Side-chain changes in a minibinder against rat regulator of G-protein signaling 2

Target sequence: MQSAMFLAVQHDCVPMDKSAGNGPKVEEKREKMKRTLLKDWKTRLSYFLQNSSTPGKPKTGKKSKQQTFIKPSPEEALLWAEAFDELLASKYGLAAFRAFLKSEFCEENIEFWLACEDFKKTKSPQKLSSKARKIYTDFIEKEAPKEINIDFQTKTLIAQNIQEATSGCFTTAQKRVYSLMENNSYPRFLESEFYQDLCKKPQITTEPHAT

Starting binder sequence: SSPAEQLERLIRRLEREFRRIARAMLRILRQLEALVGDDNDAEFAELMARLEKKERELIPVHVQIKAAQAQQ

Here is the predicted structure of the unmutated complex.
Amino acid sequence: MQSAMFLAVQHDCVPMDKSAGNGPKVEEKREKMKRTLLKDWKTRLSYFLQNSSTPGKPKTGKKSKQQTFIKPSPEEALLWAEAFDELLASKYGLAAFRAFLKSEFCEENIEFWLACEDFKKTKSPQKLSSKARKIYTDFIEKEAPKEINIDFQTKTLIAQNIQEATSGCFTTAQKRVYSLMENNSYPRFLESEFYQDLCKKPQITTEPHAT
Amino acid sequence: SSPAEQLERLIRRLEREFRRIARAMLRILRQLEALVGDDNDAEFAELMARLEKKERELIPVHVQIKAAQAQQ
Repeated sequence: MQSAMFLAVQHDCVPMDKSAGNGPKVEEKREKMKRTLLKDWKTRLSYFLQNSSTPGKPKTGKKSKQQTFIKPSPEEALLWAEAFDELLASKYGLAAFRAFLKSEFCEENIEFWLACEDFKKTKSPQKLSSKARKIYTDFIEKEAPKEINIDFQTKTLIAQNIQEATSGCFTTAQKRVYSLMENNSYPRFLESEFYQDLCKKPQITTEPHAT
Repeated sequence: SSPAEQLERLIRRLEREFRRIARAMLRILRQLEALVGDDNDAEFAELMARLEKKERELIPVHVQIKAAQAQQ
């Protein structure tokens, strides 16, 4: 009885509801409960990361920012909202998206996607093998430092294919990560103050004195 | 190096460790978010256990940072 709440989660309302009501509404309530729990965890943790004493909340976006100082036009930034492919195909759009995700500590999917794009361009069989193993250890292994969210069957297939790496060994995972970003990270980027500011025209000037 | 510089290096090392663990936790949270709506309660429970373990690893690092900062 002490674990009634825990047992209810595993054998709870869904299995006990023998009526025809064991349908979408019960699943929607479970999903909402899970989303609320995860939002609370993410909020607390993001707060700690935002307030940790990283030297100077980036006093201004460090070295890489200083080297890539070109700001996209508002017209270019507006095109990024047309499709996720437009954002990823734009040099400035990709840089902005990566920076946004890095600031939210969730850049693993875009970094994996980019590594897969670079991997597909690799012609040397020796380099192909070494790059495949690095991608695997960085992104695929259980508890990898940048572990991406893909199903166990896909991870298992990659582990088998990496032994004789071909250019296509990450294709299924890359597609899943693309879909995850398109459905989650991409909308959040478009709603961010950072992106919205890029879409605004520069300051409005009063008309000059015309004499 | 001076004692103040040694303390600063310690704090930076601890902060790097804190960020590493916290980032791992955020990645687990995003994996959990992607599982919502799927019929995969066992995988969801495993990831929750990994998240809780990472939280237990994070707490002592946080405490050490606060103690070191208090010495500044």

The target is rat regulator of G-protein signaling 2, and the binder has 72 residues in two helices joined by a loop. The site centres on a target helix that presents Leu38, Trp41, Leu45, Phe48 and Leu49. Binder Phe18, Met25, Leu26, Leu29 and Leu32 cover this hydrophobic strip from the first helix, joined by Phe44, Leu51 and His62 from the second. Nearby lie target Phe105, basic groups such as target Lys34 and Lys42, and acidic ones such as target Glu108 and Glu147. All structures and binding effects here, however reasonable they look, are computed rather than measured.

Round 1 changes binder Glu46→Ile and is predicted to be tolerated, leaving the starting design as the baseline, the best design so far. This second-helix glutamate only grazes target Lys142, and isoleucine finds no lasting partner, so there is probably little to lose.

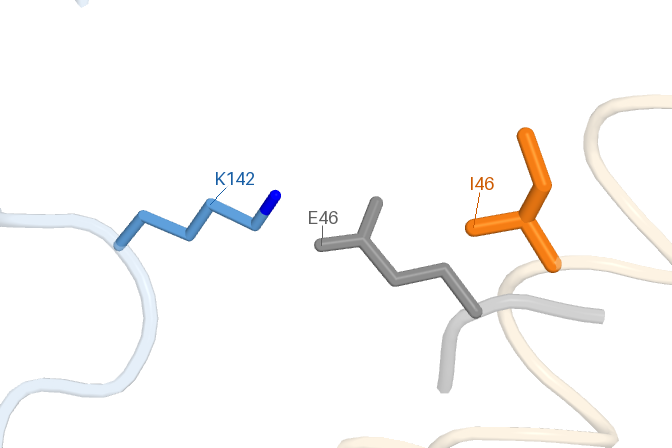
Binder Glu46→Ile beside target Lys142, with the old side chain in gray, the new one in orange and the target in blue. Here and below, any dashes link polar atoms that lie close in one sampled model; some don't hold up in repeat predictions, and the text doesn't count them.

Round 2, Ala34→Asn, scores about level with the baseline and is not kept. The first-helix alanine brushes target Asn149, whereas asparagine hydrogen-bonds to target Asn184 in a shifted pose. Lost packing elsewhere, including binder Ala22 against target Leu45, may offset the new bond.

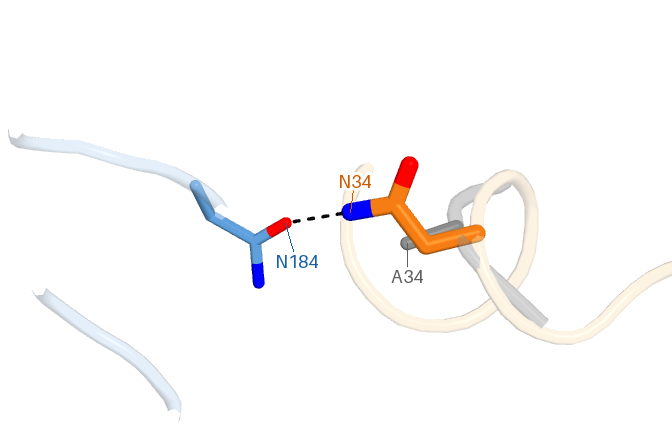
Binder Ala34→Asn with target Asn184, the old binder overlaid on the new pose.

Round 3 combines Leu29→Trp, Gly37→Lys, Phe44→Glu and Gln69→Asn, and is inferior by the score. In the baseline, binder Leu29 rests against target Trp41 and Lys42, and binder Phe44 against target Lys34 and Leu38; the other two make little or no contact. The variant cannot be placed reliably. Crowding at 29 or a charge replacing the ring at 44 could be responsible, but neither is isolated.

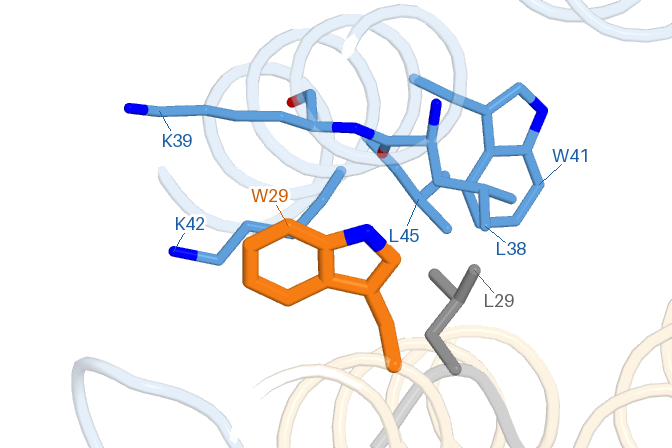
Binder Leu29→Trp among target Leu38, Lys39, Trp41, Lys42 and Leu45.

In round 4, Arg30→Leu makes no clear difference and is set aside. The first-helix arginine hydrogen-bonds to the backbone of target Phe105. Leucine cannot, and instead meets target Ala99, Phe100 and Phe194 as the binder moves, apparently an even trade of polar for hydrophobic contact.

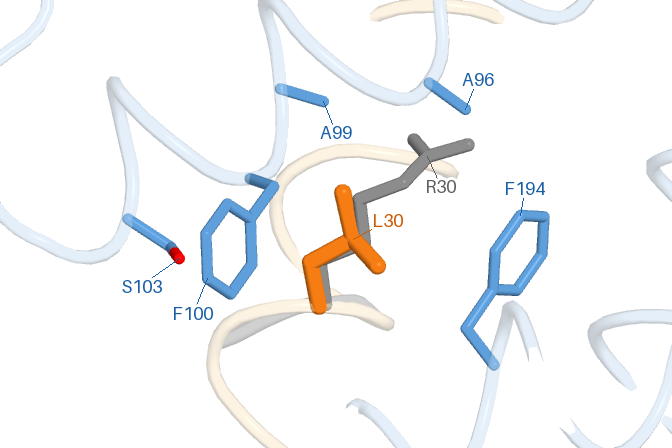
Binder Arg30→Leu, overlaid in the new pose, near target Ala99, Phe100 and Phe194.

Round 5 brings together Arg19→Leu, Met25→Ile, Arg50→His and Leu51→Trp, a set predicted to be damaging. Beforehand, binder Arg19 touches target Leu49, binder Met25 and Leu51 both meet target Trp41, and binder Arg50 forms salt bridges with target Glu143 and Glu147. No dependable pose emerges afterwards, so disturbed packing and lost charge pairing are only possible causes.

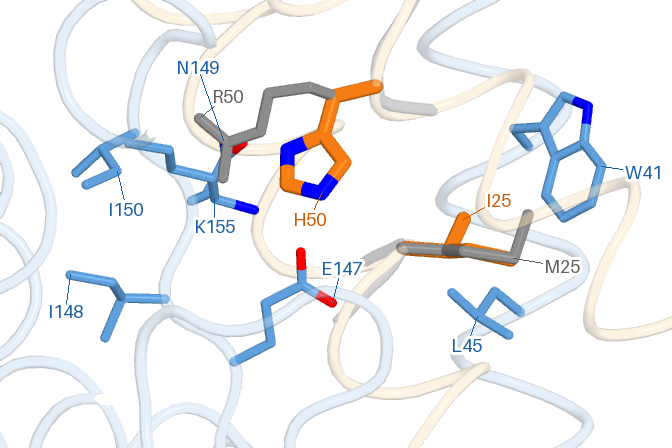
Binder Arg50→His and Met25→Ile, overlaid in the new pose, with target residues including Trp41, Leu45 and Glu147.

Round 6 tries Gly37→Tyr, which is predicted to be tolerated but does not replace the baseline. The loop glycine only skims target Glu31. The variant's placement is uncertain, leaving the ring's contacts unknown.

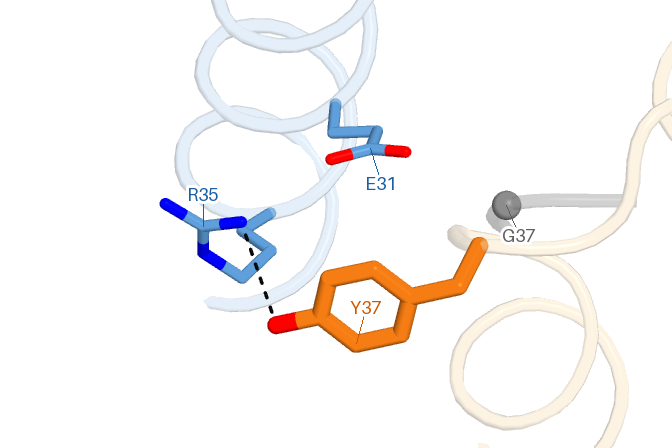
Binder Gly37→Tyr near target Glu31 and Arg35.

With Gln6→Glu in round 7, the score hardly moves and the baseline stands. The glutamine, early in the first helix, has no regular target partner, which may explain the indifference, although the new pose is unreliable.

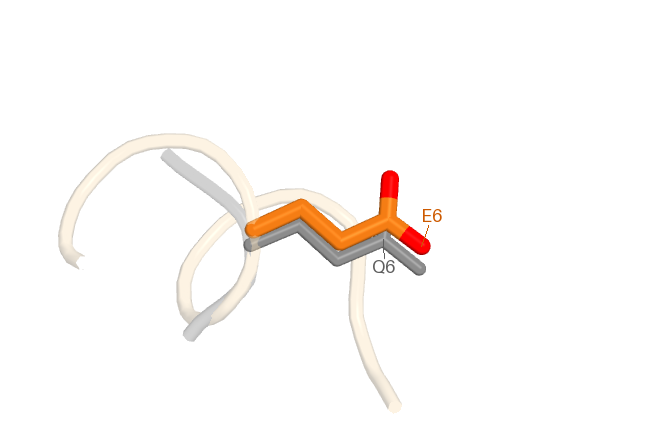
Binder Gln6→Glu, overlaid in the new pose, with no target residue close enough to draw.

Round 8, His62→Phe, is superior by the score and becomes the baseline. Both rings lie against target Phe48 from the second helix, but phenylalanine lacks histidine's polar nitrogens and probably suits this aromatic neighbour better. Binder Phe18 also gains contact with target Ser52, while some first-helix packing on target Leu45 and Lys42 is lost.

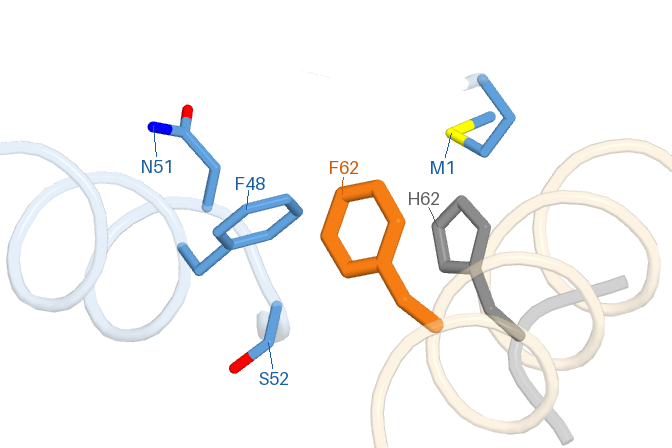
Binder His62→Phe with target Met1, Phe48, Asn51 and Ser52.

Round 9 makes Arg19→Glu, Leu51→Phe, Glu55→Trp and Ile59→Met, and the result is inferior by the score. Binder position 19 moves from target Phe105 to Leu49, and binder Phe51 reaches target Leu45 as well as Trp41. Binder Trp55 and Met59 engage the target's N-terminal residues around Phe6. In the shifted pose, however, binder Met25 leaves target Trp41 and binder Phe62 leaves target Phe48. The added contacts seem not to repay these central losses, though no single change can be blamed.

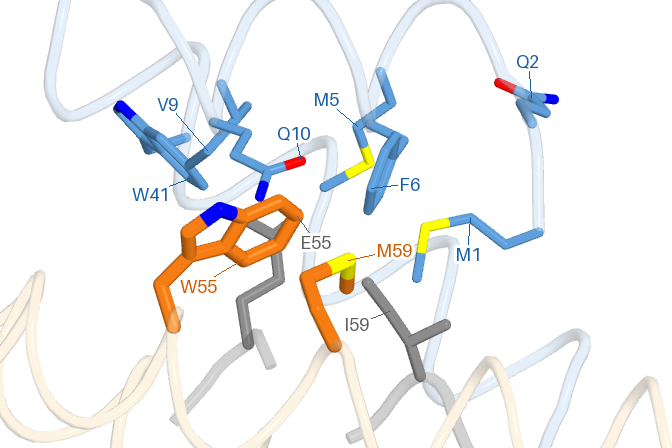
Binder Glu55→Trp and Ile59→Met with target residues including Met1, Phe6, Val9 and Trp41.

Arg23→Lys, in round 10, is neutral by the score and is not retained. Lysine keeps this first-helix position against target Phe105 as the pose shifts, but drops the salt bridge to target Glu107, suggesting that the bridge is dispensable.

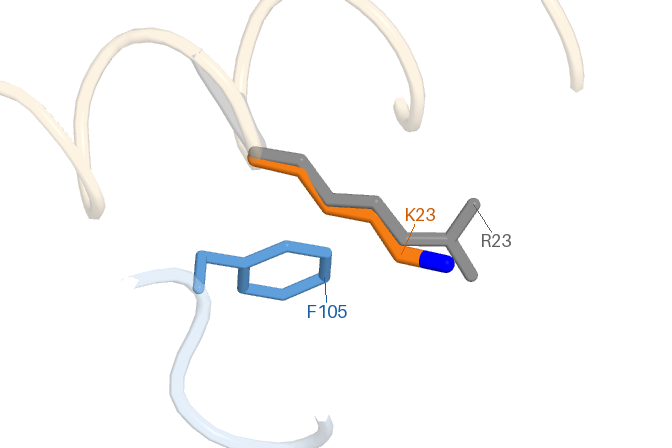
Binder Arg23→Lys, overlaid in the new pose, beside target Phe105.

Round 11 reverses a charge with Glu55→Arg and is predicted to be tolerated, with the baseline unchanged. Both side chains lean on target Trp41. Arginine also reaches target Gln10 and hydrogen-bonds to the backbone of target Leu7, without evident benefit.

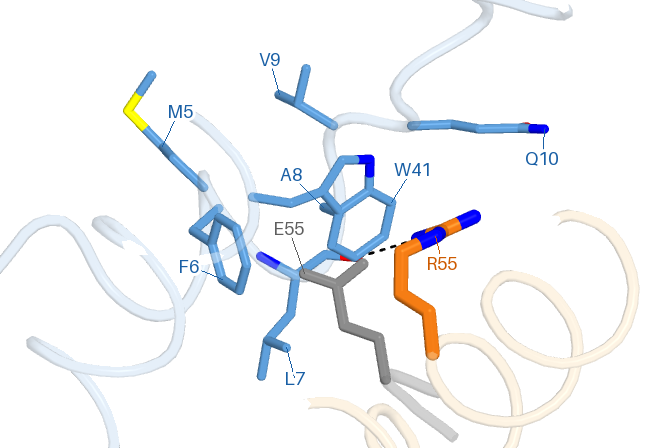
Binder Glu55→Arg with target residues including Leu7, Gln10 and Trp41.

Round 12 combines Val36→Phe, Asp39→Trp, Asn40→Trp and Leu51→Ile, and is predicted to be severely damaging. In the baseline loop, Val36 sits against target Glu31, Lys34 and Arg35, while binder Asp39 and Asn40 have no stable partners. The variant yields no trustworthy pose. Three bulky aromatics might distort the turn, and a β-branched residue at 51 might fit target Trp41 less well than leucine does, but these effects cannot be separated.

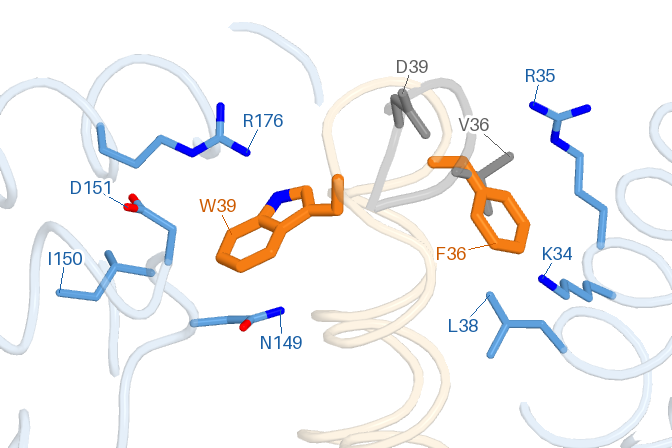
Binder Val36→Phe and Asp39→Trp, overlaid in the new pose, with target residues including Lys34, Arg35, Leu38 and Asn149.

In round 13, Arg23→His roughly matches the baseline and is not adopted. Histidine touches target Leu49 and Phe105, without arginine's bridge to target Glu107. As with lysine, staying against the target's ring may be enough.

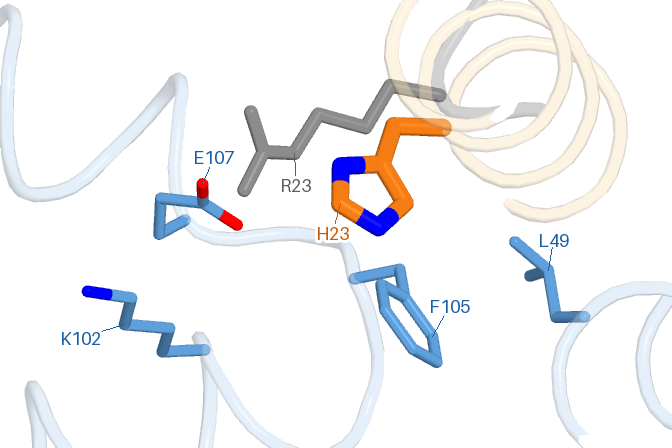
Binder Arg23→His among target Leu49, Lys102, Phe105 and Glu107.

Round 14 tries Arg19→Tyr, which is predicted to be advantageous and joins Phe62 in the baseline. The arginine lies against target Phe105; after a shift in pose, tyrosine covers target Leu49 and hydrogen-bonds to target Ser52. A ring tipped with a hydroxyl plausibly suits this spot, where the hydrophobic helix gives way to a polar loop. Binder Gln69 also gains a hydrogen bond to that serine's backbone.

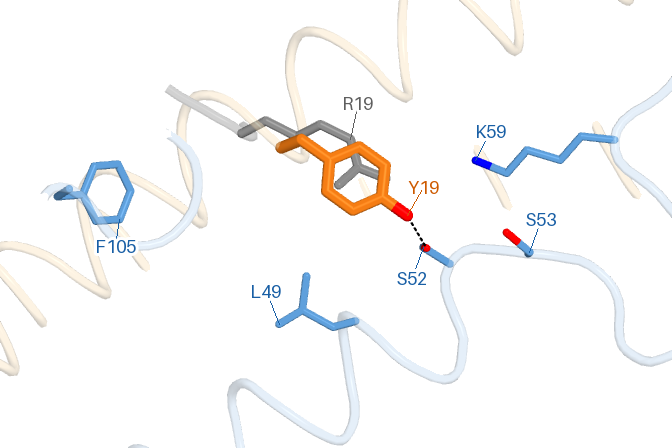
Binder Arg19→Tyr with target Leu49, Ser52, Ser53, Lys59 and Phe105.

Round 15 makes Leu26→Ile, Asp41→Glu, Phe44→Trp and Glu52→Lys; the set is slightly superior by the score, and all four are carried forward. Binder position 26 keeps target Phe105 and trades target Leu45 for Val9. Binder Glu41 preserves the salt bridges to target Arg30 and Lys34, and binder position 52 stays against target Trp41. Binder Trp44 spans target Lys34 and Leu38, where the phenylalanine in the preceding baseline reaches only the lysine. The larger ring may help, but the small gain belongs to the group.

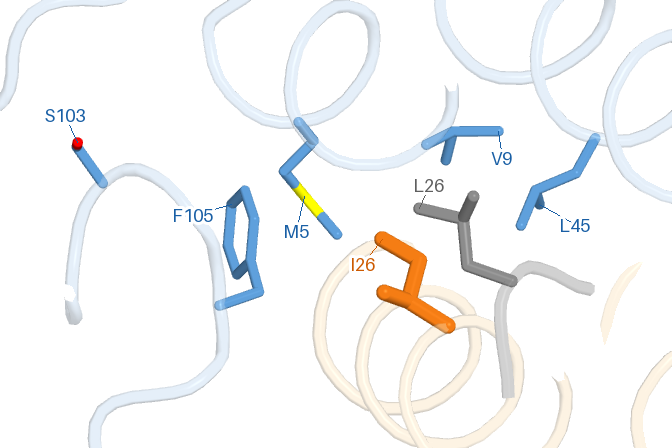
Binder Leu26→Ile with target Met5, Val9, Leu45, Ser103 and Phe105.

Round 16 introduces Gln31→Arg, Glu33→Asp, Met48→Ile and Glu55→Gly, which together are predicted to be tolerated but are not kept. Binder Arg31 loses glutamine's hydrogen bond to the backbone of target Ile148 and approaches the like-charged target Arg176. Binder Asp33 still pairs with target Lys42. Binder Ile48 draws back from target Leu37, and the glycine gives up target Trp41 and Arg44. New contacts, including a salt bridge from binder Arg30 to target Glu108, may compensate.

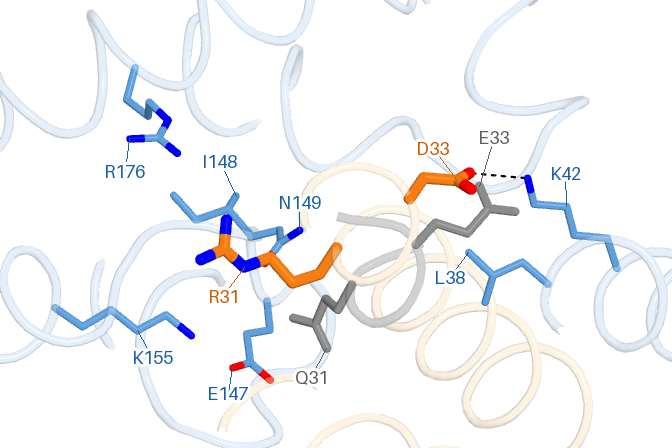
Binder Glu33→Asp and Gln31→Arg with target residues including Leu38, Lys42, Asn149 and Arg176.

Glu46→Asp leaves the score essentially unchanged in round 17, and the baseline holds. Here the glutamate forms a salt bridge with target Lys142, which the shorter aspartate does not maintain. Together with round 1, this suggests the pairing contributes little.

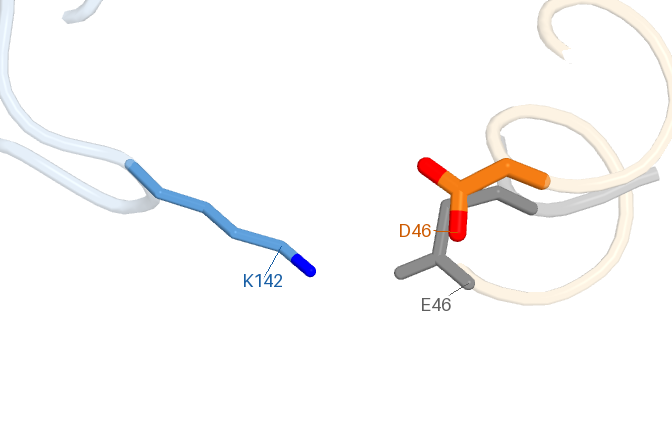
Binder Glu46→Asp beside target Lys142.

Round 18, Asp38→Ser, is predicted to be tolerated and is left aside. Neither loop residue holds a contact with the target. The pose nevertheless shifts, and binder Tyr19 loses target Leu49 and Ser52, so the contacts do not readily explain the even result.

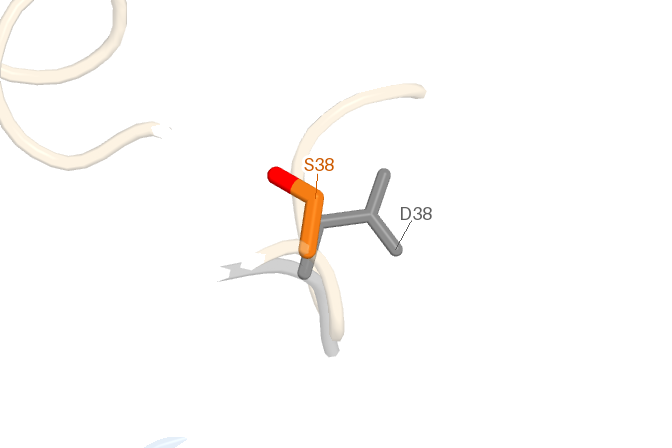
Binder Asp38→Ser, overlaid in the new pose, with no target residue within drawing range.

Round 19 tests Glu33→Asp alone, and it scores on a par with the baseline, which stays. Aspartate loses the packing against target Leu38 but keeps the salt bridge to target Lys42, and both acids sit near the like-charged target Asp12. Side-chain length seems to matter little here.

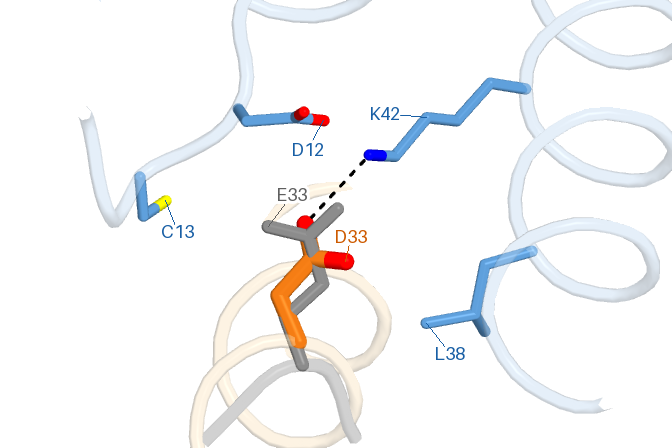
Binder Glu33→Asp with target Asp12, Cys13, Leu38 and Lys42.

The best design overall is the one from round 15, carrying Arg19→Tyr, Leu26→Ile, Asp41→Glu, Phe44→Trp, Glu52→Lys and His62→Phe. It is far superior to the start by the score, and its interface is predicted with moderate confidence.

Final binder sequence: SSPAEQLERLIRRLEREFYRIARAMIRILRQLEALVGDDNEAEWAELMARLKKKERELIPVFVQIKAAQAQQ

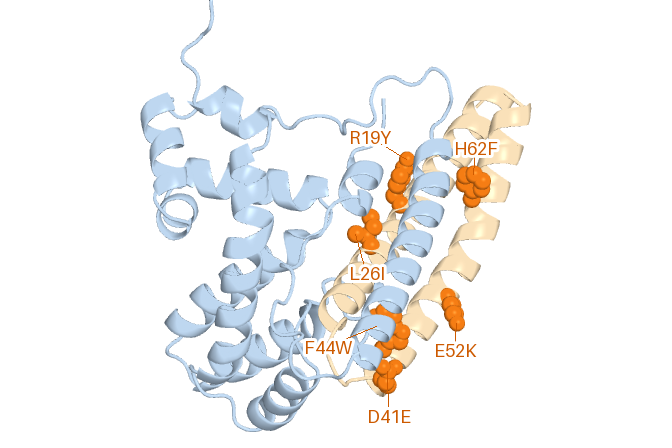
The whole final complex, with the target pale blue, the binder pale orange and the side chains that differ from the start as orange spheres.

The predictions favor a binder that covers the target's hydrophobic strip from Leu38 to Leu49. The clearest preferences, each shown by a single change, are phenylalanine at binder position 62 against target Phe48, and tyrosine at binder position 19 against target Leu49 and Ser52. Nonpolar side chains at binder positions 18, 25, 29, 32, 44 and 51 complete the cover, with another at 26 meeting target Phe105. Around this core, the favored models keep acids at binder positions 33 and 41, facing target Lys42 and the target's Arg30 and Lys34 respectively.

Binder positions 23, 30, 46 and 55 accept the single substitutions tried, and extra contacts alone do not ensure better predicted binding. The predictions disfavor combinations that replace binder Leu29 or Leu51 beside target Trp41, most strongly the one that also loads the loop with large aromatics, although those cautions rest on grouped changes.